Interviewer: What chemical problem does this site pose?

Designer: The target, a response regulator from an unclassified Flavobacterium, presents helices, a strand and loops where charged side chains mingle with greasy ones. Our nanobody has to cover that surface while finding partners for the polar groups it buries. Every structure and effect here comes from computer modelling, not measurement.

Interviewer: The target sequence is: MTQTQTNPRNIFLVDDDAEDRELFSEALSQVDESARLTEISSCFTLMETLDNPEIPKPDIIFLDMDMPKFSGLECLKKLKASNKIQNLKIVVLSTYSHPQYVDEAYKNGASCYYVKPSRFPKLKEVISDALQGNWKKRIKNKRNFVVNYSGS

The starting nanobody is: QVQLQESGGGLVQAGGSLRLSCAASGRTSILNTMGWFRQAPGKEREFVAAIVLYSPYTNYADSVKGRFTISRDNAKNTVYLQMNSLKPEDTAVYYCAASRVVVFAGDFEYWGQGTQVTVSS

Numbering runs sequentially along each chain, not by an antibody scheme. What does P56R do in the binder's CDR2?

Designer: Pro56 rests against the target's Glu54. The substitution is predicted to improve binding and enters the parent sequence. Arg56 keeps that contact and adds a backbone-to-backbone hydrogen bond with Glu54, plausibly because arginine has the amide hydrogen that proline lacks. The binder's Asn32 loses a hydrogen bond to the target's Arg36.

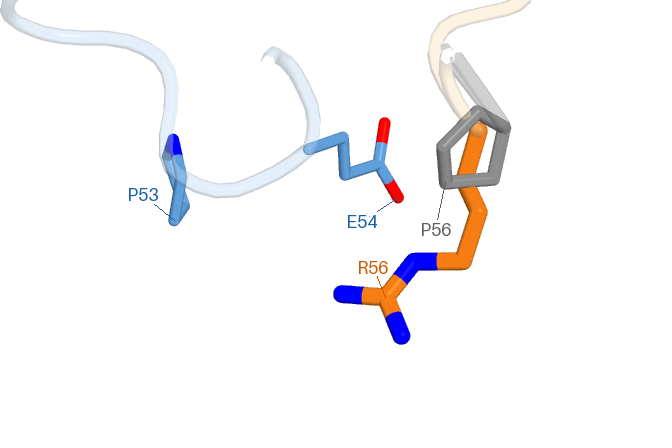
P56R beside target Pro53 and Glu54, with the old side chain gray, the new one orange and target residues blue. In every panel, a dashed line is a polar contact in that particular model; the text counts only contacts that most of the models share.

Interviewer: What about N32Q, in CDR1?

Designer: Asn32 lies against Thr38 on the target's strand. This is predicted to impair binding severely. Gln32 hydrogen-bonds to the backbone of target Leu37 and Glu39, but the binder's Tyr54, Ser55 and Arg56 all lose contacts. The longer side chain may gain its bonds at CDR2's expense.

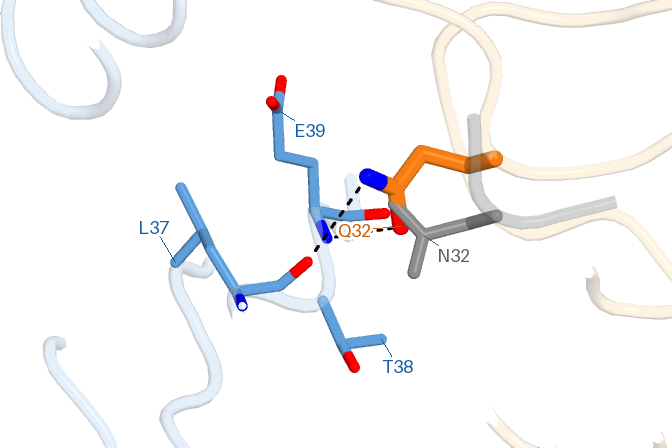
N32Q with target Leu37, Thr38 and Glu39.

Interviewer: How does Y54Q fare?

Designer: The binder's Tyr54, in CDR2, leans on the target's Arg36. Glutamine is predicted to impair binding greatly. No reliable pose emerges, so losing the ring's contact with arginine is only a possible cause.

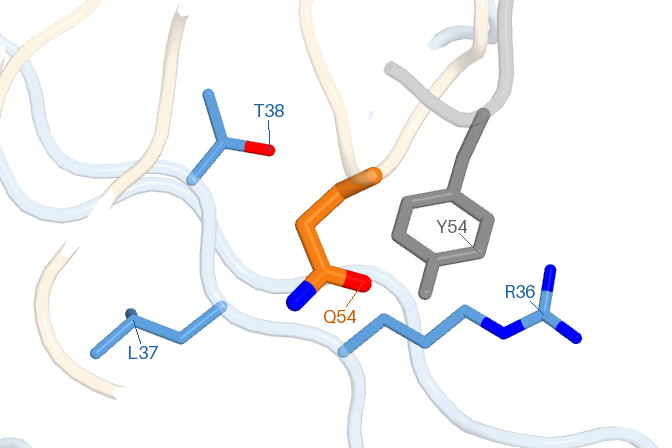
Y54Q near target Arg36, Leu37 and Thr38.

Interviewer: And S55T, next door?

Designer: The binder's Ser55 touches Ile55 in a target loop. One added methyl group is predicted to impair binding sharply. Thr55 still meets Ile55 and also reaches target Pro56, so the contacts don't explain the loss.

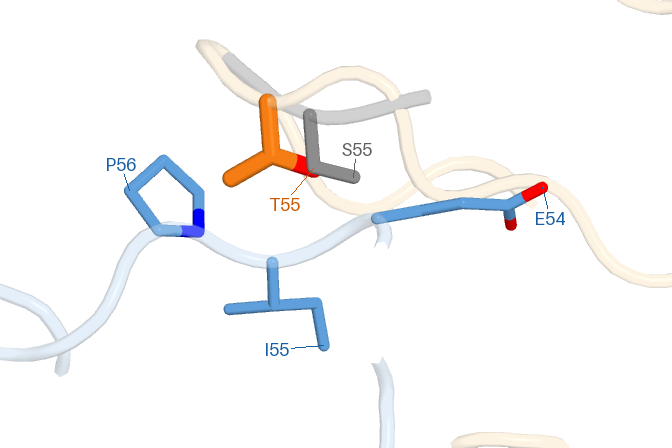
S55T against target Glu54, Ile55 and Pro56.

Interviewer: What happens with R27D/S55D/V101I?

Designer: Arg27 in CDR1 forms a salt bridge with target Glu22, Ser55 touches target Ile55, and Val101 in CDR3 sits against target Arg21 and Glu39. The trio is predicted to impair binding heavily, leaving no trustworthy pose. New acids facing a glutamate-rich surface could be repelled, but no single substitution can be blamed.

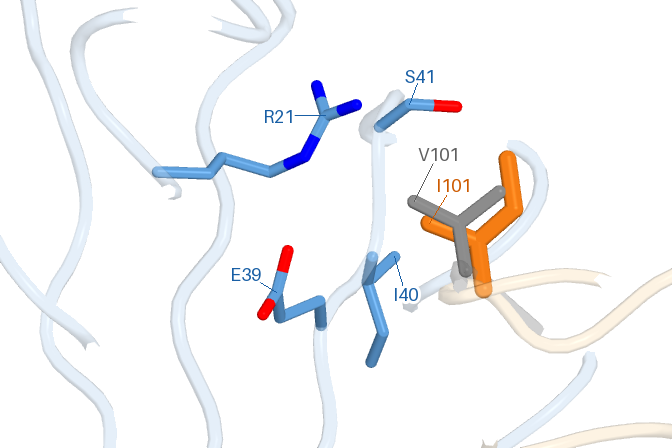
V101I, with the variant laid onto the parent's pose, near target Arg21, Glu39 and Ser41.

Interviewer: What does S55L do?

Designer: It again replaces the serine touching target Ile55. Leucine is predicted to impair binding, though less than threonine. It contacts target Phe12, Thr38 and Ile55, while the binder's Arg56 loses its backbone bond and Arg100 its salt bridge to target Glu39. Accommodating leucine may shift the binder, although size alone cannot explain why threonine fares worse.

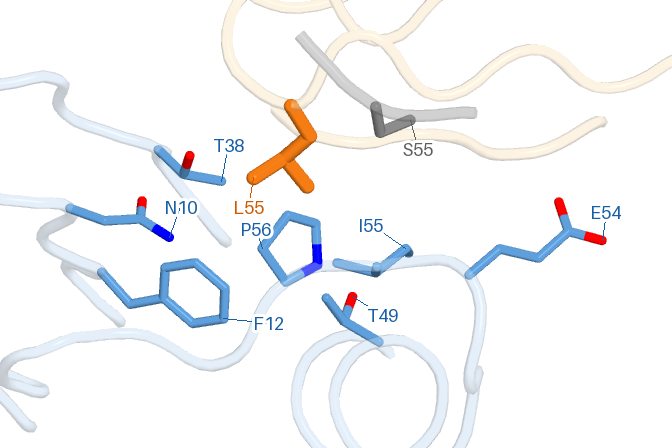
S55L among target Phe12, Thr38 and Ile55.

Interviewer: How about I30R/V52F/Y54N?

Designer: Ile30 in CDR1 and Val52 in CDR2 have no lasting target contact, while Tyr54 leans on target Arg36. Together these are predicted to improve binding, and all three join the parent sequence. Arg30 forms a salt bridge with target Glu39 and touches Glu22, despite the like charge of nearby Arg21. Phe52 meets target Ile55, and Asn54 hydrogen-bonds to target Thr38. Engaging two idle positions may outweigh the loss of Arg56's backbone bond, but the credit belongs to the set.

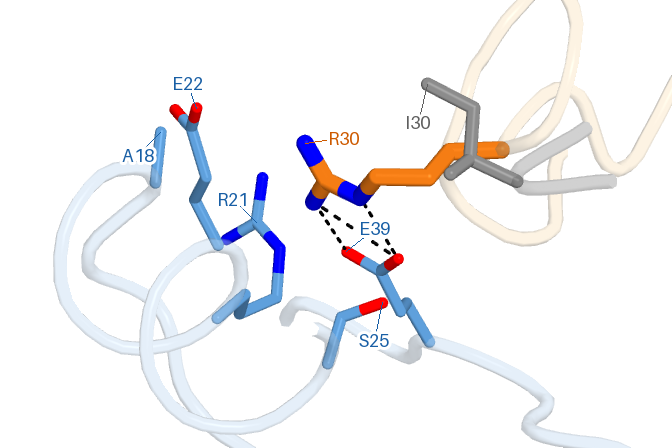
I30R near target Arg21, Glu22 and Glu39.

Interviewer: What comes of Y57N?

Designer: Tyr57 in CDR2 lies across the target's loop residues Asn52, Glu54 and Ile55. The substitution is predicted to impair binding substantially. Asn57 makes just a hydrogen bond to Glu54, probably a poor exchange for the ring's broad coverage. The binder's Asn54 also loses its bond to target Thr38.

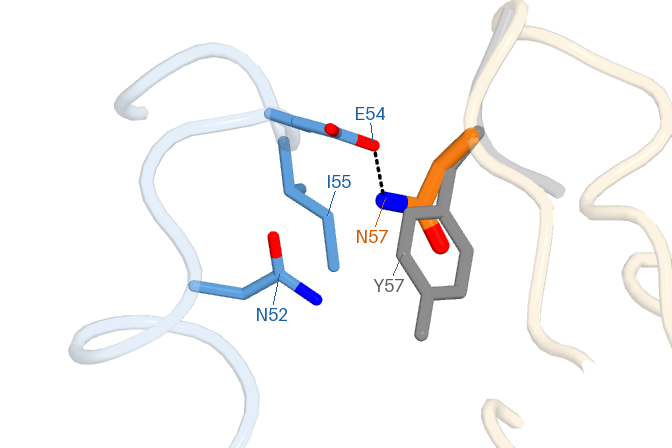
Y57N beside target Asn52, Glu54 and Ile55.

Interviewer: And V101W?

Designer: Val101 nestles against target Arg21 and Glu39. Tryptophan is predicted to impair binding severely. It keeps only the Glu39 contact, and again the binder's Asn54 lets go of target Thr38. The large ring may not fit where valine does.

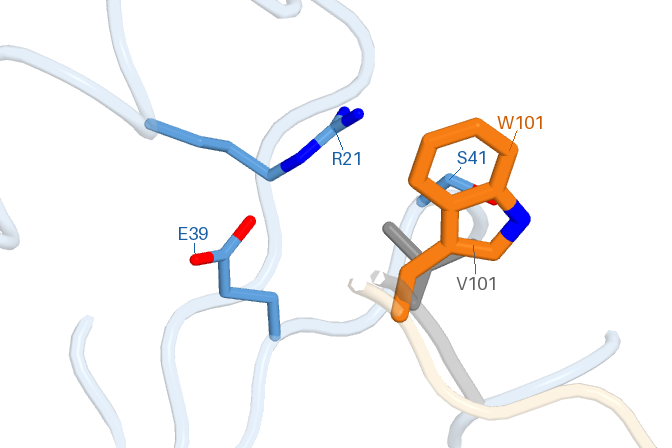
V101W with target Arg21, Glu39 and Ser41.

Interviewer: What about N54Q/S55T/V101R?

Designer: In the parent sequence, Asn54 bonds to target Thr38, Ser55 now touches target Pro56, and Val101 meets target Arg21 and Glu39. This trial is predicted to impair binding greatly. Gln54 trades the hydrogen bond for contact with target Arg36, Thr55 stays on Pro56, and Arg101 brings positive charge up against Arg21. Repulsion may contribute, though S55T was already costly alone in an earlier parent.

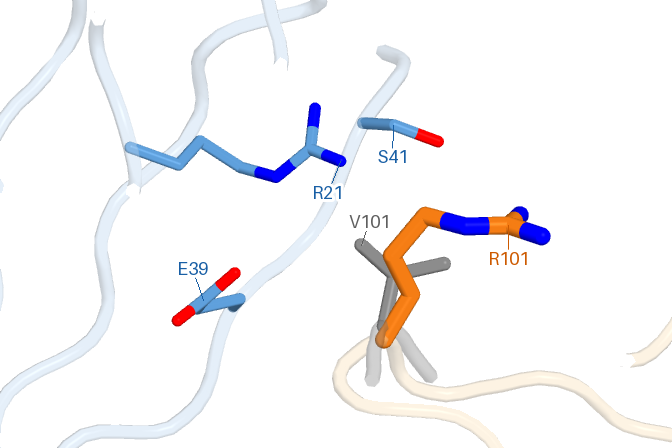
V101R near target Arg21, Glu39 and Ser41.

Interviewer: How does Y57F/T58R/V101E fare?

Designer: Tyr57 covers target Asn52, Glu54 and Ile55, Thr58 only grazes Glu54, and Val101 contacts target Arg21 and Glu39. The combination is predicted to impair binding sharply. Phe57 keeps the ring's contacts, Arg58 finds no steady partner, and Glu101 gains a salt bridge to Arg21 and a hydrogen bond to target Ser41. Placing that acid beside Glu39 may be costly, but the effects can't be separated.

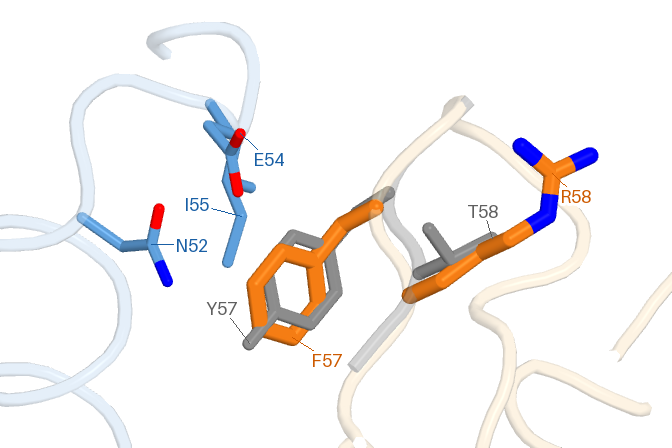
Y57F/T58R beside target Asn52, Glu54 and Ile55.

Interviewer: And R30Q/Y57V/V101A?

Designer: Arg30 pairs with target Glu39, Tyr57 covers the target loop, and Val101 touches target Arg21 and Glu39. These substitutions are predicted to impair binding heavily, and no dependable pose remains. Removing a charge and shrinking two contact residues at once probably leaves too little grip.

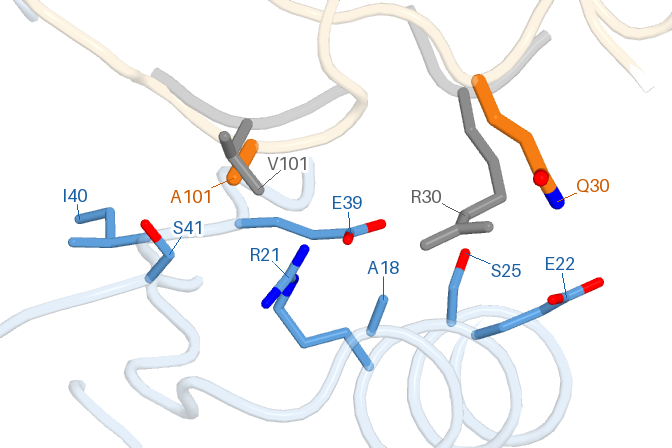
V101A/R30Q near target Arg21, Glu22 and Glu39.

Interviewer: What does N32Q do in the current parent sequence?

Designer: Asn32 now just brushes target Thr38. This time the substitution is predicted to improve binding, and it is carried forward. Gln32 again bonds to the backbone of target Leu37 and Glu39, and lies against Thr38 and Glu39. The binder's Asn54 switches its hydrogen bond from Thr38 to the Leu37 backbone. The reversal must trace to I30R/V52F/Y54N; perhaps asparagine at 54 can adjust where tyrosine could not.

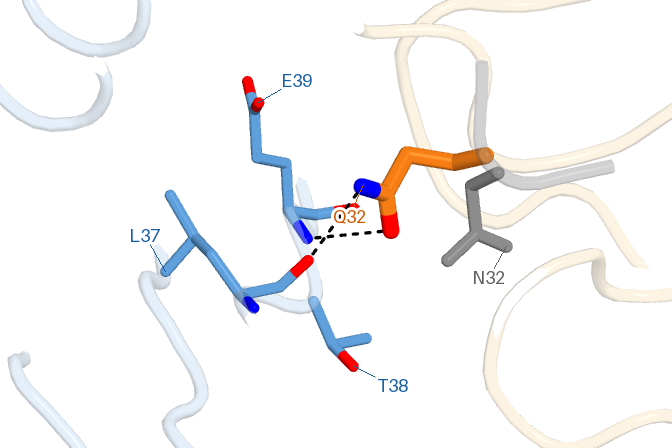
N32Q along target Leu37, Thr38 and Glu39.

Interviewer: What about Y57M/V102L/F104Q?

Designer: Tyr57 covers the target loop and now hydrogen-bonds to its Asn52. In CDR3, Val102 pairs backbones with target Glu39 and touches Ile40 and Thr45, while Phe104 lies on target Thr45, Glu48, Thr49 and Ile55. The set is predicted to impair binding substantially. Met57 loses Asn52, Leu102 keeps the backbone bond but moves to target Thr38, and Gln104 scarcely reaches the surface. Lost packing across these positions is the likely cause.

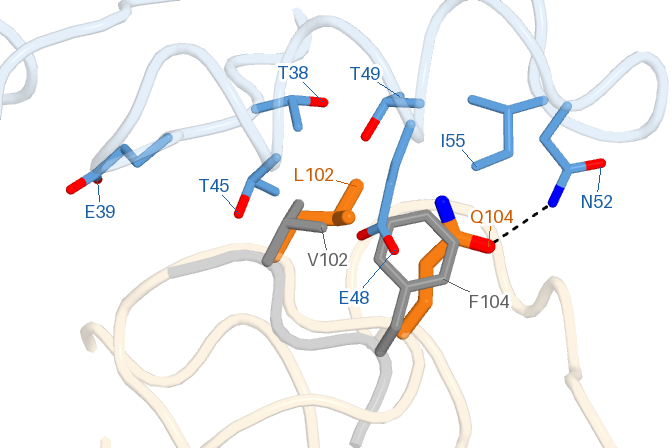
V102L/F104Q with target Thr38, Glu39, Thr45, Glu48, Thr49 and Ile55.

Interviewer: And Q32S?

Designer: Gln32 bonds to the backbone of target Leu37 and Glu39. Serine is predicted to impair binding. It only skims target Thr38 and Glu39, and like asparagine in this setting it seems too short to make those bonds.

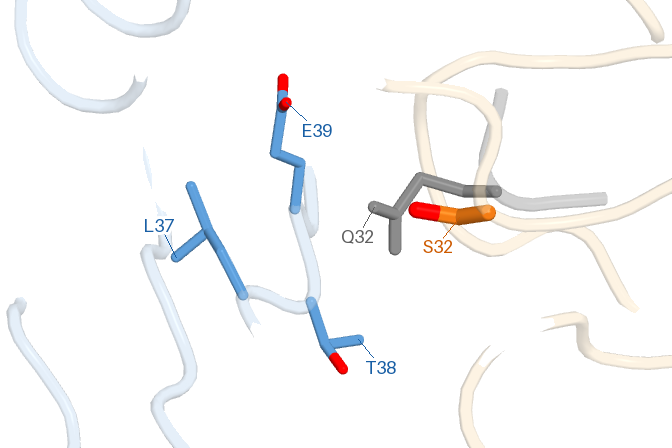
Q32S near target Leu37, Thr38 and Glu39.

Interviewer: What does F52L do?

Designer: The binder's Phe52 rests on target Ile55. Leucine is predicted to leave binding about the same, so the parent sequence stands. Leu52 hardly touches Ile55, while the binder's Asn54 regains its bond to target Thr38. Either the ring contributes little or that bond compensates.

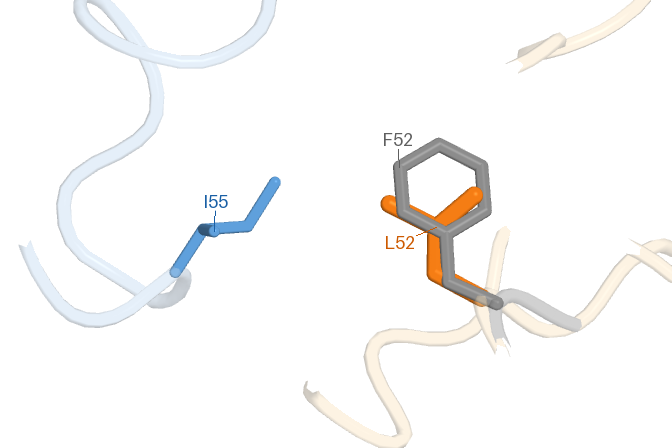
F52L beside target Ile55.

Interviewer: How does Y57S fare?

Designer: Tyr57 bonds to target Asn52 and spans Asn52, Glu54 and Ile55. This substitution is predicted to impair binding. Ser57 touches only Glu54, hydrogen-bonding to its backbone. As with asparagine, a small polar group seems unable to replace the ring's coverage.

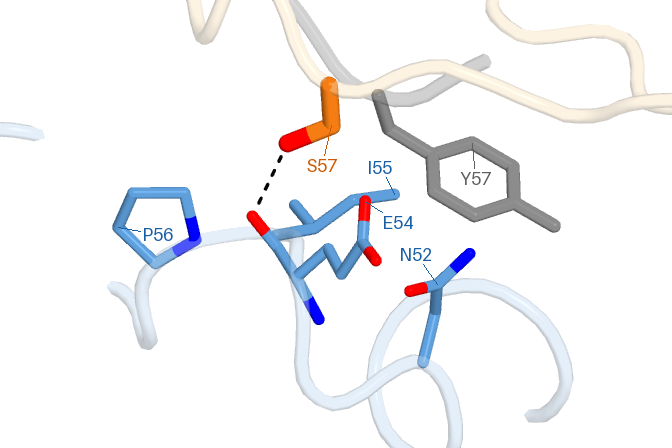
Y57S with target Asn52, Glu54 and Ile55.

Interviewer: Which design comes out best overall?

Designer: The one carrying I30R/N32Q/V52F/Y54N/P56R. It is predicted to improve binding greatly over the start, with a confidently modelled interface. Its sequence is: QVQLQESGGGLVQAGGSLRLSCAASGRTSRLQTMGWFRQAPGKEREFVAAIFLNSRYTNYADSVKGRFTISRDNAKNTVYLQMNSLKPEDTAVYYCAASRVVVFAGDFEYWGQGTQVTVSS

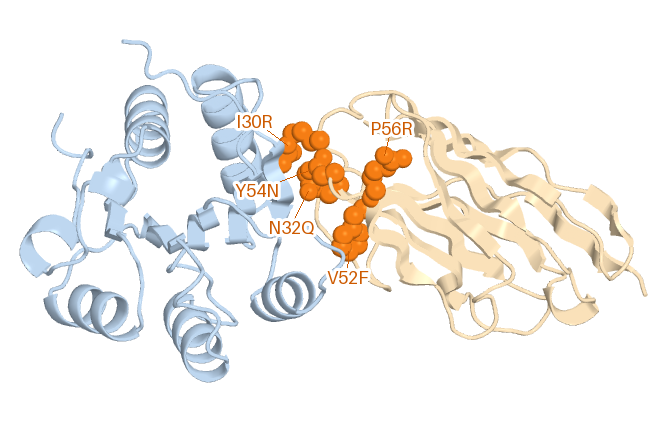
The whole final complex, with the target pale blue, the binder pale orange and side chains that differ from the start as orange spheres.

Interviewer: So what does this target want from a binder?

Designer: The predictions favor hydrogen bonds to the backbone of its strand, from Arg36 to Glu39, supplied by the binder's Gln32, Asn54 and Val102 main chain. Glutamine at 32 helps only in the right surroundings. The best design meets target Glu22 and Glu39 with positive charge from Arg27 and Arg30. It covers the target's loop and neighboring helix with rings, Tyr57 and Phe104, although only the tyrosine is tested alone. Binder position 52 accepts phenylalanine or leucine, and arginine is favored over proline at 56 despite having no steady contact in the end.

The predictions also favor keeping a small serine at binder position 55 and a compact valine at 101. They argue against threonine or leucine at 55, tryptophan at 101, small polar residues at 57, and any substitution whose new contacts cost the binder its hold elsewhere.